# Fitting a helical minibinder to a Knr4/Smi1-like domain

How can a small helical protein grip a surface rich in carboxylates, glycines and loops? Charged groups and exposed backbone are already well served by water, so a binder must repay the cost of displacing it. This is the problem posed by our target, a bacterial Knr4/Smi1-like domain-containing protein.

Target sequence: MEYSRIINLIKESDFVEFADYGDGIADEWIYKAETRLGLKLPDSYKWWLKCYSGGEISGEEIYSIYEMDFDSVRGGDIVYMSIVNGRNGLCGKERLFICEPPGAGESFYFATDDGLNDGEYPVYRLDLSDQTSSLYAKNFIDFLEKRIISFG

Starting minibinder, 69 residues: SDEPFKEEFEELLEGFKESVEEAFEKAEEEGKSEEELAKMLKNIGKYFRKKVGWLLGRYKRYRRAVAAQ

The predicted pose of the binder on its target:
Amino acid sequence: MEYSRIINLIKESDFVEFADYGDGIADEWIYKAETRLGLKLPDSYKWWLKCYSGGEISGEEIYSIYEMDFDSVRGGDIVYMSIVNGRNGLCGKERLFICEPPGAGESFYFATDDGLNDGEYPVYRLDLSDQTSSLYAKNFIDFLEKRIISFG
Amino acid sequence: SDEPFKEEFEELLEGFKESVEEAFEKAEEEGKSEEELAKMLKNIGKYFRKKVGWLLGRYKRYRRAVAAQ
Repeated sequence: MEYSRIINLIKESDFVEFADYGDGIADEWIYKAETRLGLKLPDSYKWWLKCYSGGEISGEEIYSIYEMDFDSVRGGDIVYMSIVNGRNGLCGKERLFICEPPGAGESFYFATDDGLNDGEYPVYRLDLSDQTSSLYAKNFIDFLEKRIISFG
Repeated sequence: SDEPFKEEFEELLEGFKESVEEAFEKAEEEGKSEEELAKMLKNIGKYFRKKVGWLLGRYKRYRRAVAAQ
């Protein structure tokens, strides 16, 4: 996958706060996350973790890996949020949530039940008011682009 | 106003304090070595620094917008 377009969008968009501290997520922690989830993370999401380590688009956090114990970390860690969402009966393993914009009545997730397709999952939007889902983005990069453009 | 940013920063500080307390409790409960506890604390610090950086970025944008009025 080519990343030049998303890299330029991030640079051009001052409301995008992706890690500017040079700390990517360690491979050890990506492996731990995949092991705990029982699934492979998408190639583009792992690229983002290693290059940016996490962040926010206009104050909306995209879940990442906090490099802390998944059961005791609070908010923002994709594995932690998977555990919490599973306990609350929101989903089985087929929905891996990646973002819940504050107060918007929606949540976004990787649809994982068909496995990876060319190293990627599609991203769906869940309407929290009526529990309906719809395809939002073809993959994680498309998701980031759409979110960034929606605030630009 | 600055007040929402101050409130969020105070929440980050409280969360950091709680994470440190939990790290010491977990290390005792699980018998973690000094080296392992140091790694846990280092990672908690890394997370806190990222959160402050994101908040600071939002605050700087807010201040620039105010100055442009």

Every structure and binding verdict here comes from computation rather than experiment. Each candidate is made from the baseline, the best design so far, and compared with it. Substituted residues always belong to the binder.

## The end of helix 2 and the target's Asp14 loop

The first candidate changes Arg61 to Val. On helix 2, the arginine forms a salt bridge with target Glu17, hydrogen-bonds to the backbone of Asp14, and rests against Asp14, Phe15 and Glu17. With valine, the predicted hold on the target loosens sharply, and no reliable binding arrangement emerges. A short, nonpolar side chain probably cannot replace arginine's reach and charge.

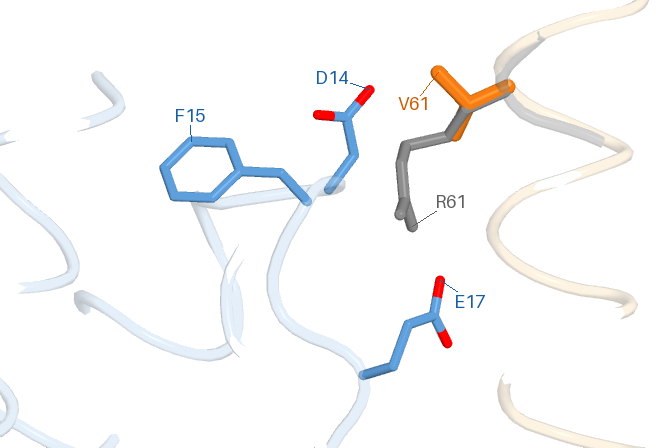
Arg61 to Val, overlaid on the baseline pose, with the old side chain gray, the new one orange, and target Asp14, Phe15 and Glu17 blue. Here and below, any dashes link polar atoms that lie close in one sampled model; the text counts only contacts that most of the models share.

The next candidate changes Arg61 to Asn, putting the same contacts in question. I'd call this a loser for predicted binding, though a milder one than valine. Asparagine keeps the hydrogen bond to the target's Asp14 backbone but gives up the salt bridge and packing, while binder Lys46 shifts from packing against target Asp23 to pairing with its charge. A hydrogen bond apparently does only part of arginine's job.

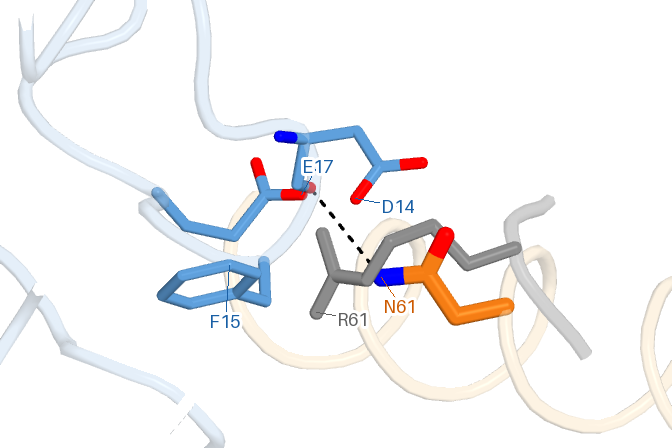
Arg61 to Asn, beside target Asp14, Phe15 and Glu17.

Now combine Glu18 to Ala, Gly57 to Leu and Arg61 to Tyr. Besides Arg61's contacts, this involves a salt bridge from Glu18, on helix 1, to target Arg74, and Gly57's faint contact with target Glu17. Against the target, this variant is predicted to perform far worse than the baseline. It cannot be placed with confidence. Losing Arg61 may be explanation enough, although the substitutions are not separated.

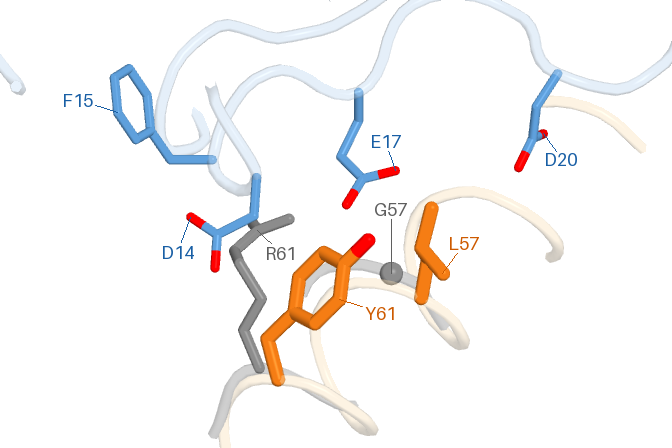
Arg61 to Tyr and Gly57 to Leu, overlaid on the baseline pose, with target Asp14, Phe15, Glu17 and Asp20.

## The middle of helix 2 and the target's Arg74 loop

Consider Glu18 to Ser, Tyr47 to Lys and Lys50 to Thr. Glu18 pairs with target Arg74, Tyr47 lies against target Tyr66 and Met68, and Lys50 hydrogen-bonds to the target backbone at Ser53. With these substitutions, the modelled hold loosens greatly, leaving no dependable pose. One plausible cause is the exchange of an aromatic ring for a charge beside a largely nonpolar patch.

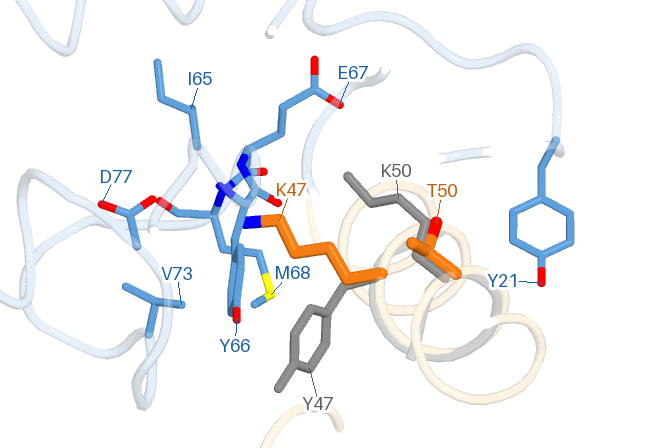
Lys50 to Thr and Tyr47 to Lys, overlaid on the baseline pose, with target residues including Tyr21, Tyr66 and Met68.

Another candidate changes Lys46 to Asn, Trp54 to Asn and Arg58 to Tyr. Lys46 touches target Asp23 and pairs with Glu67. Trp54 covers target Glu17, Gly54, Gly55, Glu56 and Glu61, while Arg58 pairs with target Glu56 and touches Gly59. I'd call this combination a heavy loser for predicted binding. No convincing complex forms, perhaps because broad ring packing and complementary charges disappear together.

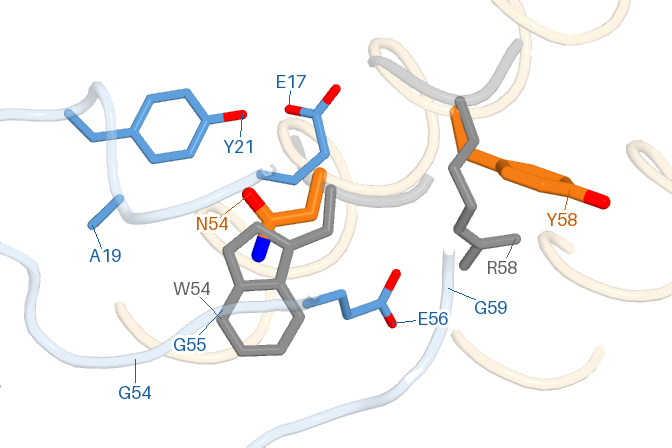
Trp54 to Asn and Arg58 to Tyr, overlaid on the baseline pose, with target residues including Glu17, Gly55, Glu56 and Gly59.

Glu18 to Asp shortens the side chain that pairs with target Arg74. This variant is predicted to perform on par with the baseline, and it is not kept. Asp18 only grazes Arg74, and binder Lys50 gains contact with target Ala19. The full salt bridge seems dispensable here, possibly because binder Glu22 also pairs with that arginine.

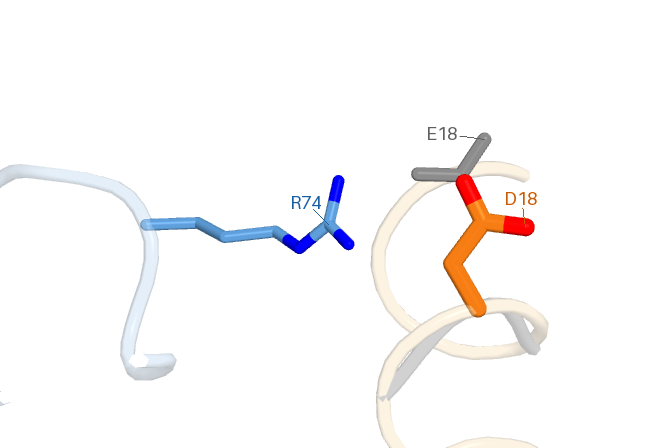
Glu18 to Asp, beside target Arg74.

Next come Glu18 to Gln, Tyr47 to Trp and Arg58 to Gln. Glu18 and Arg58 form salt bridges with target Arg74 and Glu56 respectively, and Tyr47 sits on target Tyr66 and Met68. The computed hold loosens drastically, and the binder's position becomes uncertain. Since a weaker contact at position 18 is tolerated, suspicion falls more on the bulkier ring or the loss of Arg58, though neither is tested alone.

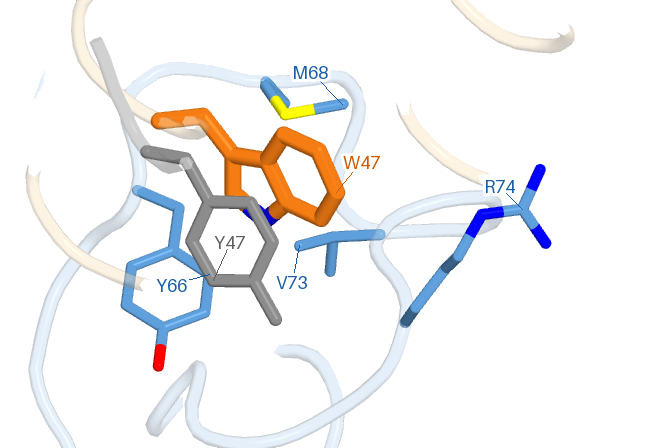
Tyr47 to Trp, with target Tyr66, Met68, Val73 and Arg74.

Now take Phe48 to Tyr, Lys51 to Arg and Arg64 to Lys. Phe48 has no lasting target contact, Lys51 pairs with target Glu61 and hydrogen-bonds to Tyr66, and Arg64 brushes target Asp14. I'd call this set a winner for predicted binding, and it becomes the baseline.

Arg51 keeps the Glu61 salt bridge and hydrogen-bonds to the target's Gly75 backbone. Tyr48 grazes target Arg74, and Lys64 has no regular partner. Binder Ser19 gains a hydrogen bond to target Arg74, and binder Tyr47 adds packing against target Val73 and a hydrogen bond to the Gly75 backbone. In exchange, binder Lys46 loses its grip on target Asp23 and Glu67, and binder Trp54 leaves target Gly54. Arginine's broad guanidinium group, able to engage a carboxylate and backbone at once, may help seat the loop, but the credit belongs to the whole set.

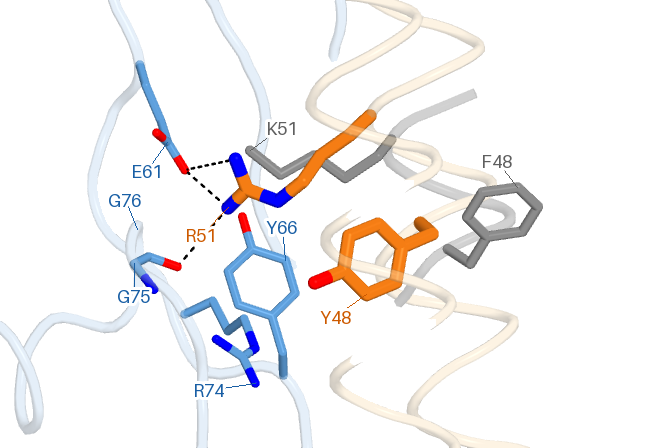
Lys51 to Arg and Phe48 to Tyr, with target Glu61, Tyr66, Arg74, Gly75 and Gly76.

## The start of helix 2 and the face of helix 1

Glu34 to Pro replaces a residue with no persistent target contact. The variant is expected to perform about as well as the baseline, which stays unchanged. Proline also lies clear of the target. It is probably tolerated because a helix's first turn does not need the backbone NH that proline lacks.

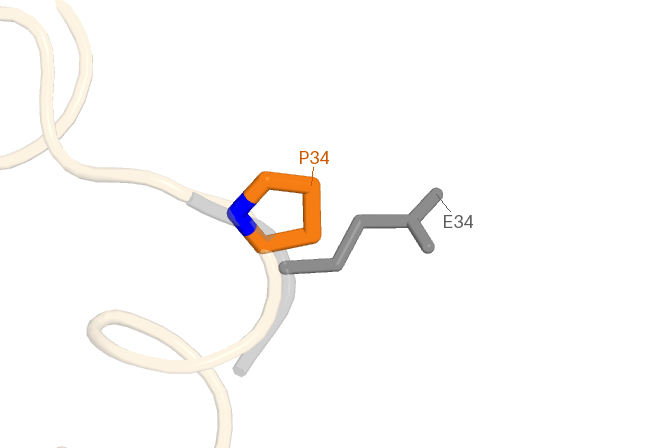
Glu34 to Pro, with no target residue near enough to draw.

On helix 1, a candidate changes Glu18 to Trp, Glu22 to Tyr and Lys26 to Asn. The glutamates pair with target Arg74, and the lysine with target Asp69. With these substitutions, the predicted hold loosens severely. Trp18 leans on Arg74 and Tyr22 on target Ser72, while Asn26 finds no partner. The recently gained contacts of binder Ser19 and Tyr47 vanish, although binder Lys46 engages target Asp23 and Gly24. Aromatic packing appears a poor replacement for this group of charge pairs.

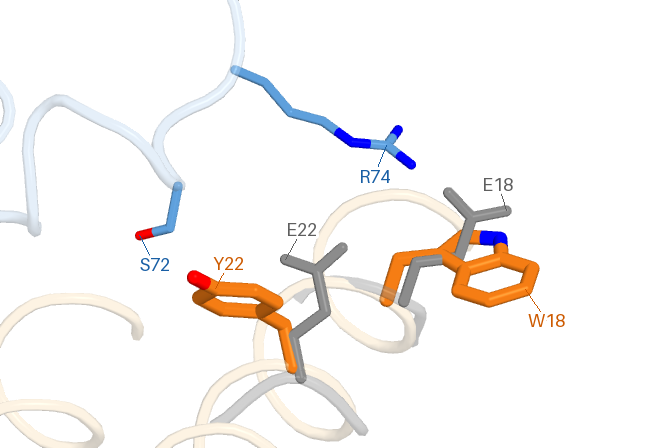
Glu22 to Tyr and Glu18 to Trp, with target Ser72 and Arg74.

## Around the target's Tyr66 and Gly75

Consider Asn43 to His, Lys46 to Tyr and Arg51 to Met. Asn43 hydrogen-bonds to the backbone of target Glu67, a residue Lys46 only skims, and Arg51 links target Glu61 and Gly75. I'd call this a loser by a wide margin in predicted binding. The binder adopts a different pose: His43 meets target Tyr21, Asp23 and Gly24, Tyr46 meets target Ala19, Tyr21 and Gly55, and Met51 lies against target Tyr66, Met68 and Val73. The replaced polar groups may help fix the original orientation, and new contacts need not mean a better fit.

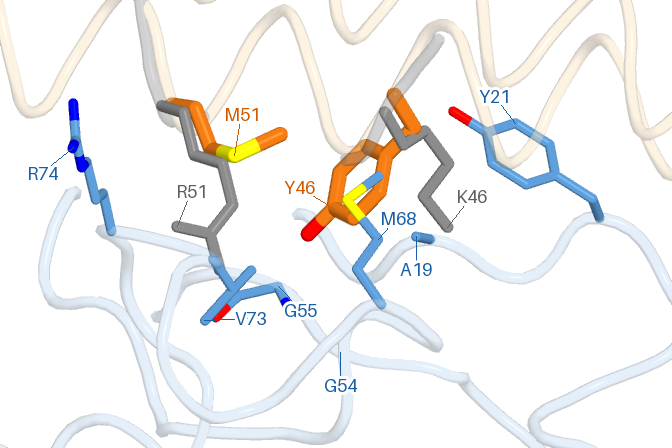
Arg51 to Met and Lys46 to Tyr, with the old binder overlaid on the new pose, near target residues including Ala19, Tyr21, Met68 and Val73.

The next candidate changes Ser19 to Trp, Lys26 to Gln and Tyr47 to Gln. Ser19 hydrogen-bonds to target Arg74, Lys26 pairs with target Asp69, and Tyr47 engages target Tyr66, Met68, Val73 and Gly75. Against the target, its computed performance is far below the baseline's. Trp19 reaches target Tyr66, Met68 and the Val73 backbone, Gln47 retains only Tyr66 and Met68, and Gln26 hardly meets Asp69 or Ser72. Binder Lys46 gains contacts, but binder Arg51 loses target Gly75 and binder Trp54 loses target Tyr66. Poorer anchoring of the target loop is a likely cause.

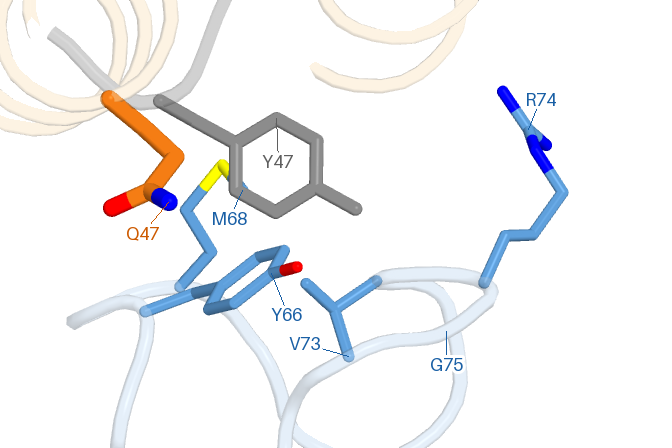
Tyr47 to Gln, with target Tyr66, Met68, Val73, Arg74 and Gly75.

Now combine Lys50 to Leu, Arg51 to Pro and Arg61 to Met. Lys50 hydrogen-bonds to target Ser53 and touches Tyr66, while the arginines pair with target Glu61 and Glu17 and bond to nearby backbone. The modelled hold loosens greatly, with no trustworthy pose. Removing positive charges opposite an acidic surface probably hurts, and a mid-helix proline may compound the damage.

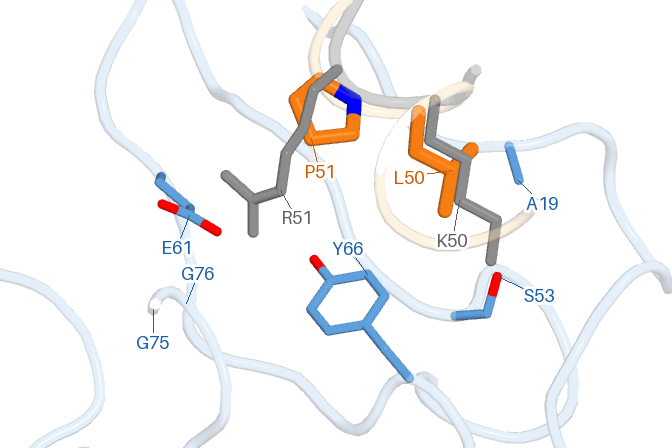
Lys50 to Leu and Arg51 to Pro, overlaid on the baseline pose, with target residues including Ser53, Glu61, Tyr66 and Gly75.

## The target's strands and the binder's periphery

Trp54 to Phe alters a residue that hydrogen-bonds to the target's Glu17 backbone and lies over Glu17, Gly55, Glu56, Glu61 and Tyr66. I'd call this substitution a winner for predicted binding, and it joins the baseline. Phe54 settles against target Glu17, Phe18, Ala19, Gly54, Gly55 and Glu56. Binder Arg49 and Lys50 now reach target Tyr21, and Lys50 also reaches Ala19. The smaller ring may sit more snugly on the strands, outweighing the loss of both the indole hydrogen bond and binder Arg51's bond to target Gly75.

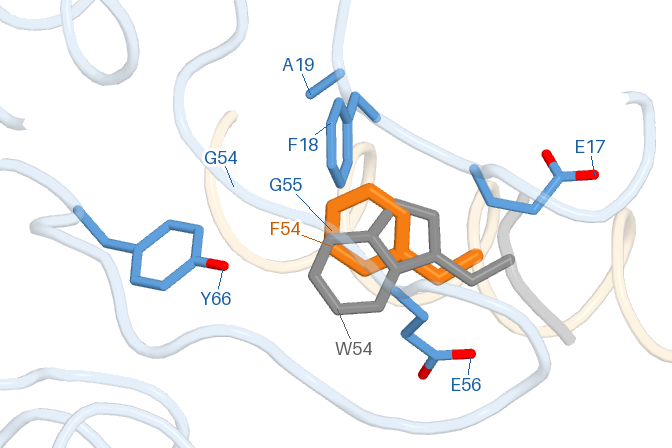
Trp54 to Phe, with target Glu17, Phe18, Ala19, Gly54, Gly55, Glu56 and Tyr66.

Next come Ile44 to Thr, Lys46 to Arg and Gly53 to Pro. Ile44 rests on target Met68, Lys46 skims target Asp23, and Gly53 lightly touches target Glu17 and Tyr21. This variant is predicted to perform far worse than the baseline and has no well-defined pose. Proline may distort the helix beside binder Phe54, and threonine offers Met68 less nonpolar surface, but their effects cannot be separated.

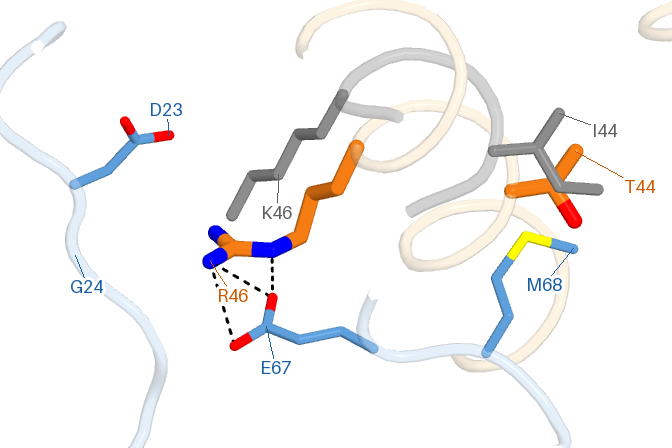
Lys46 to Arg and Ile44 to Thr, with target Asp23, Gly24, Glu67 and Met68.

Another candidate changes Asp2 to Glu, Glu34 to Pro and Lys39 to Glu. None of the old residues consistently touches the target. With these substitutions, the predicted hold tightens, and all are kept. The new residues make no lasting target contact either, so their contacts do not explain the gain. Recall that Pro34 alone is neutral on an earlier baseline.

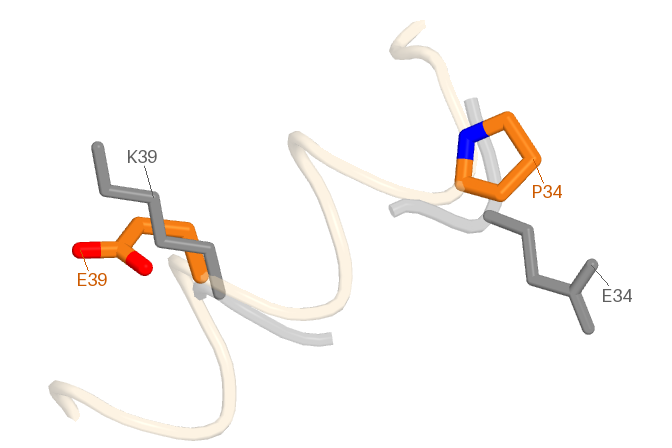
Lys39 to Glu and Glu34 to Pro, with no target residue near enough to draw.

## The whole interface

That candidate is the best overall, with predicted binding far better than the starting design's. It carries Asp2 to Glu, Glu34 to Pro, Lys39 to Glu, Phe48 to Tyr, Lys51 to Arg, Trp54 to Phe and Arg64 to Lys.

Final sequence: SEEPFKEEFEELLEGFKESVEEAFEKAEEEGKSPEELAEMLKNIGKYYRKRVGFLLGRYKRYRKAVAAQ

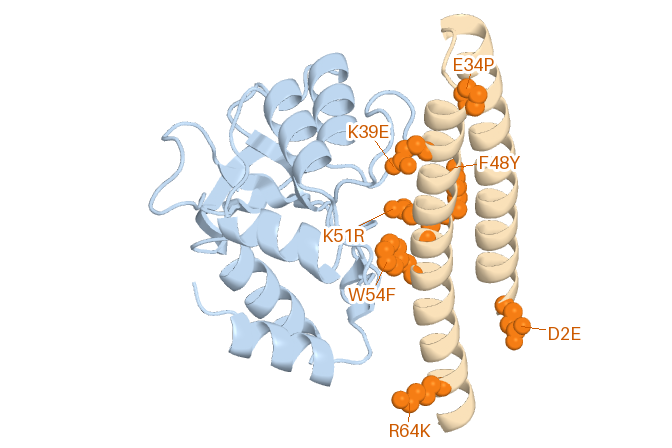
The final complex, with the target pale blue, the binder pale orange, and side chains that differ from the start as orange spheres.

The predictions favor long, positive side chains along helix 2, each facing a target carboxylate. In the final model, binder Lys50, Arg51, Arg58, Arg61 and Lys64 pair with target Asp23, Glu61, Glu56, Glu17 and Asp14 respectively. The evidence is most direct for Arg61.

Among these charges, the predictions favor aromatic rings of moderate size. Phenylalanine at binder position 54 suits the target's strands better than tryptophan. Binder Tyr47 covers target Tyr66, Met68 and Val73 while bonding to the Gly75 backbone, supported by the binder's nonpolar Ile44 and polar Asn43. On helix 1, the favored face is polar: Glu18, Ser19 and Glu22 meet target Arg74, and Lys26 meets target Asp69. Aspartate is tolerated at position 18.

The predictions argue against short, neutral replacements for Arg61. Less directly, because the substitutions come in groups, they also argue against trading helix 1's polar residues for bulky rings, replacing the rings at 47 and 54 with nonaromatic polar side chains, and placing proline in the middle of helix 2.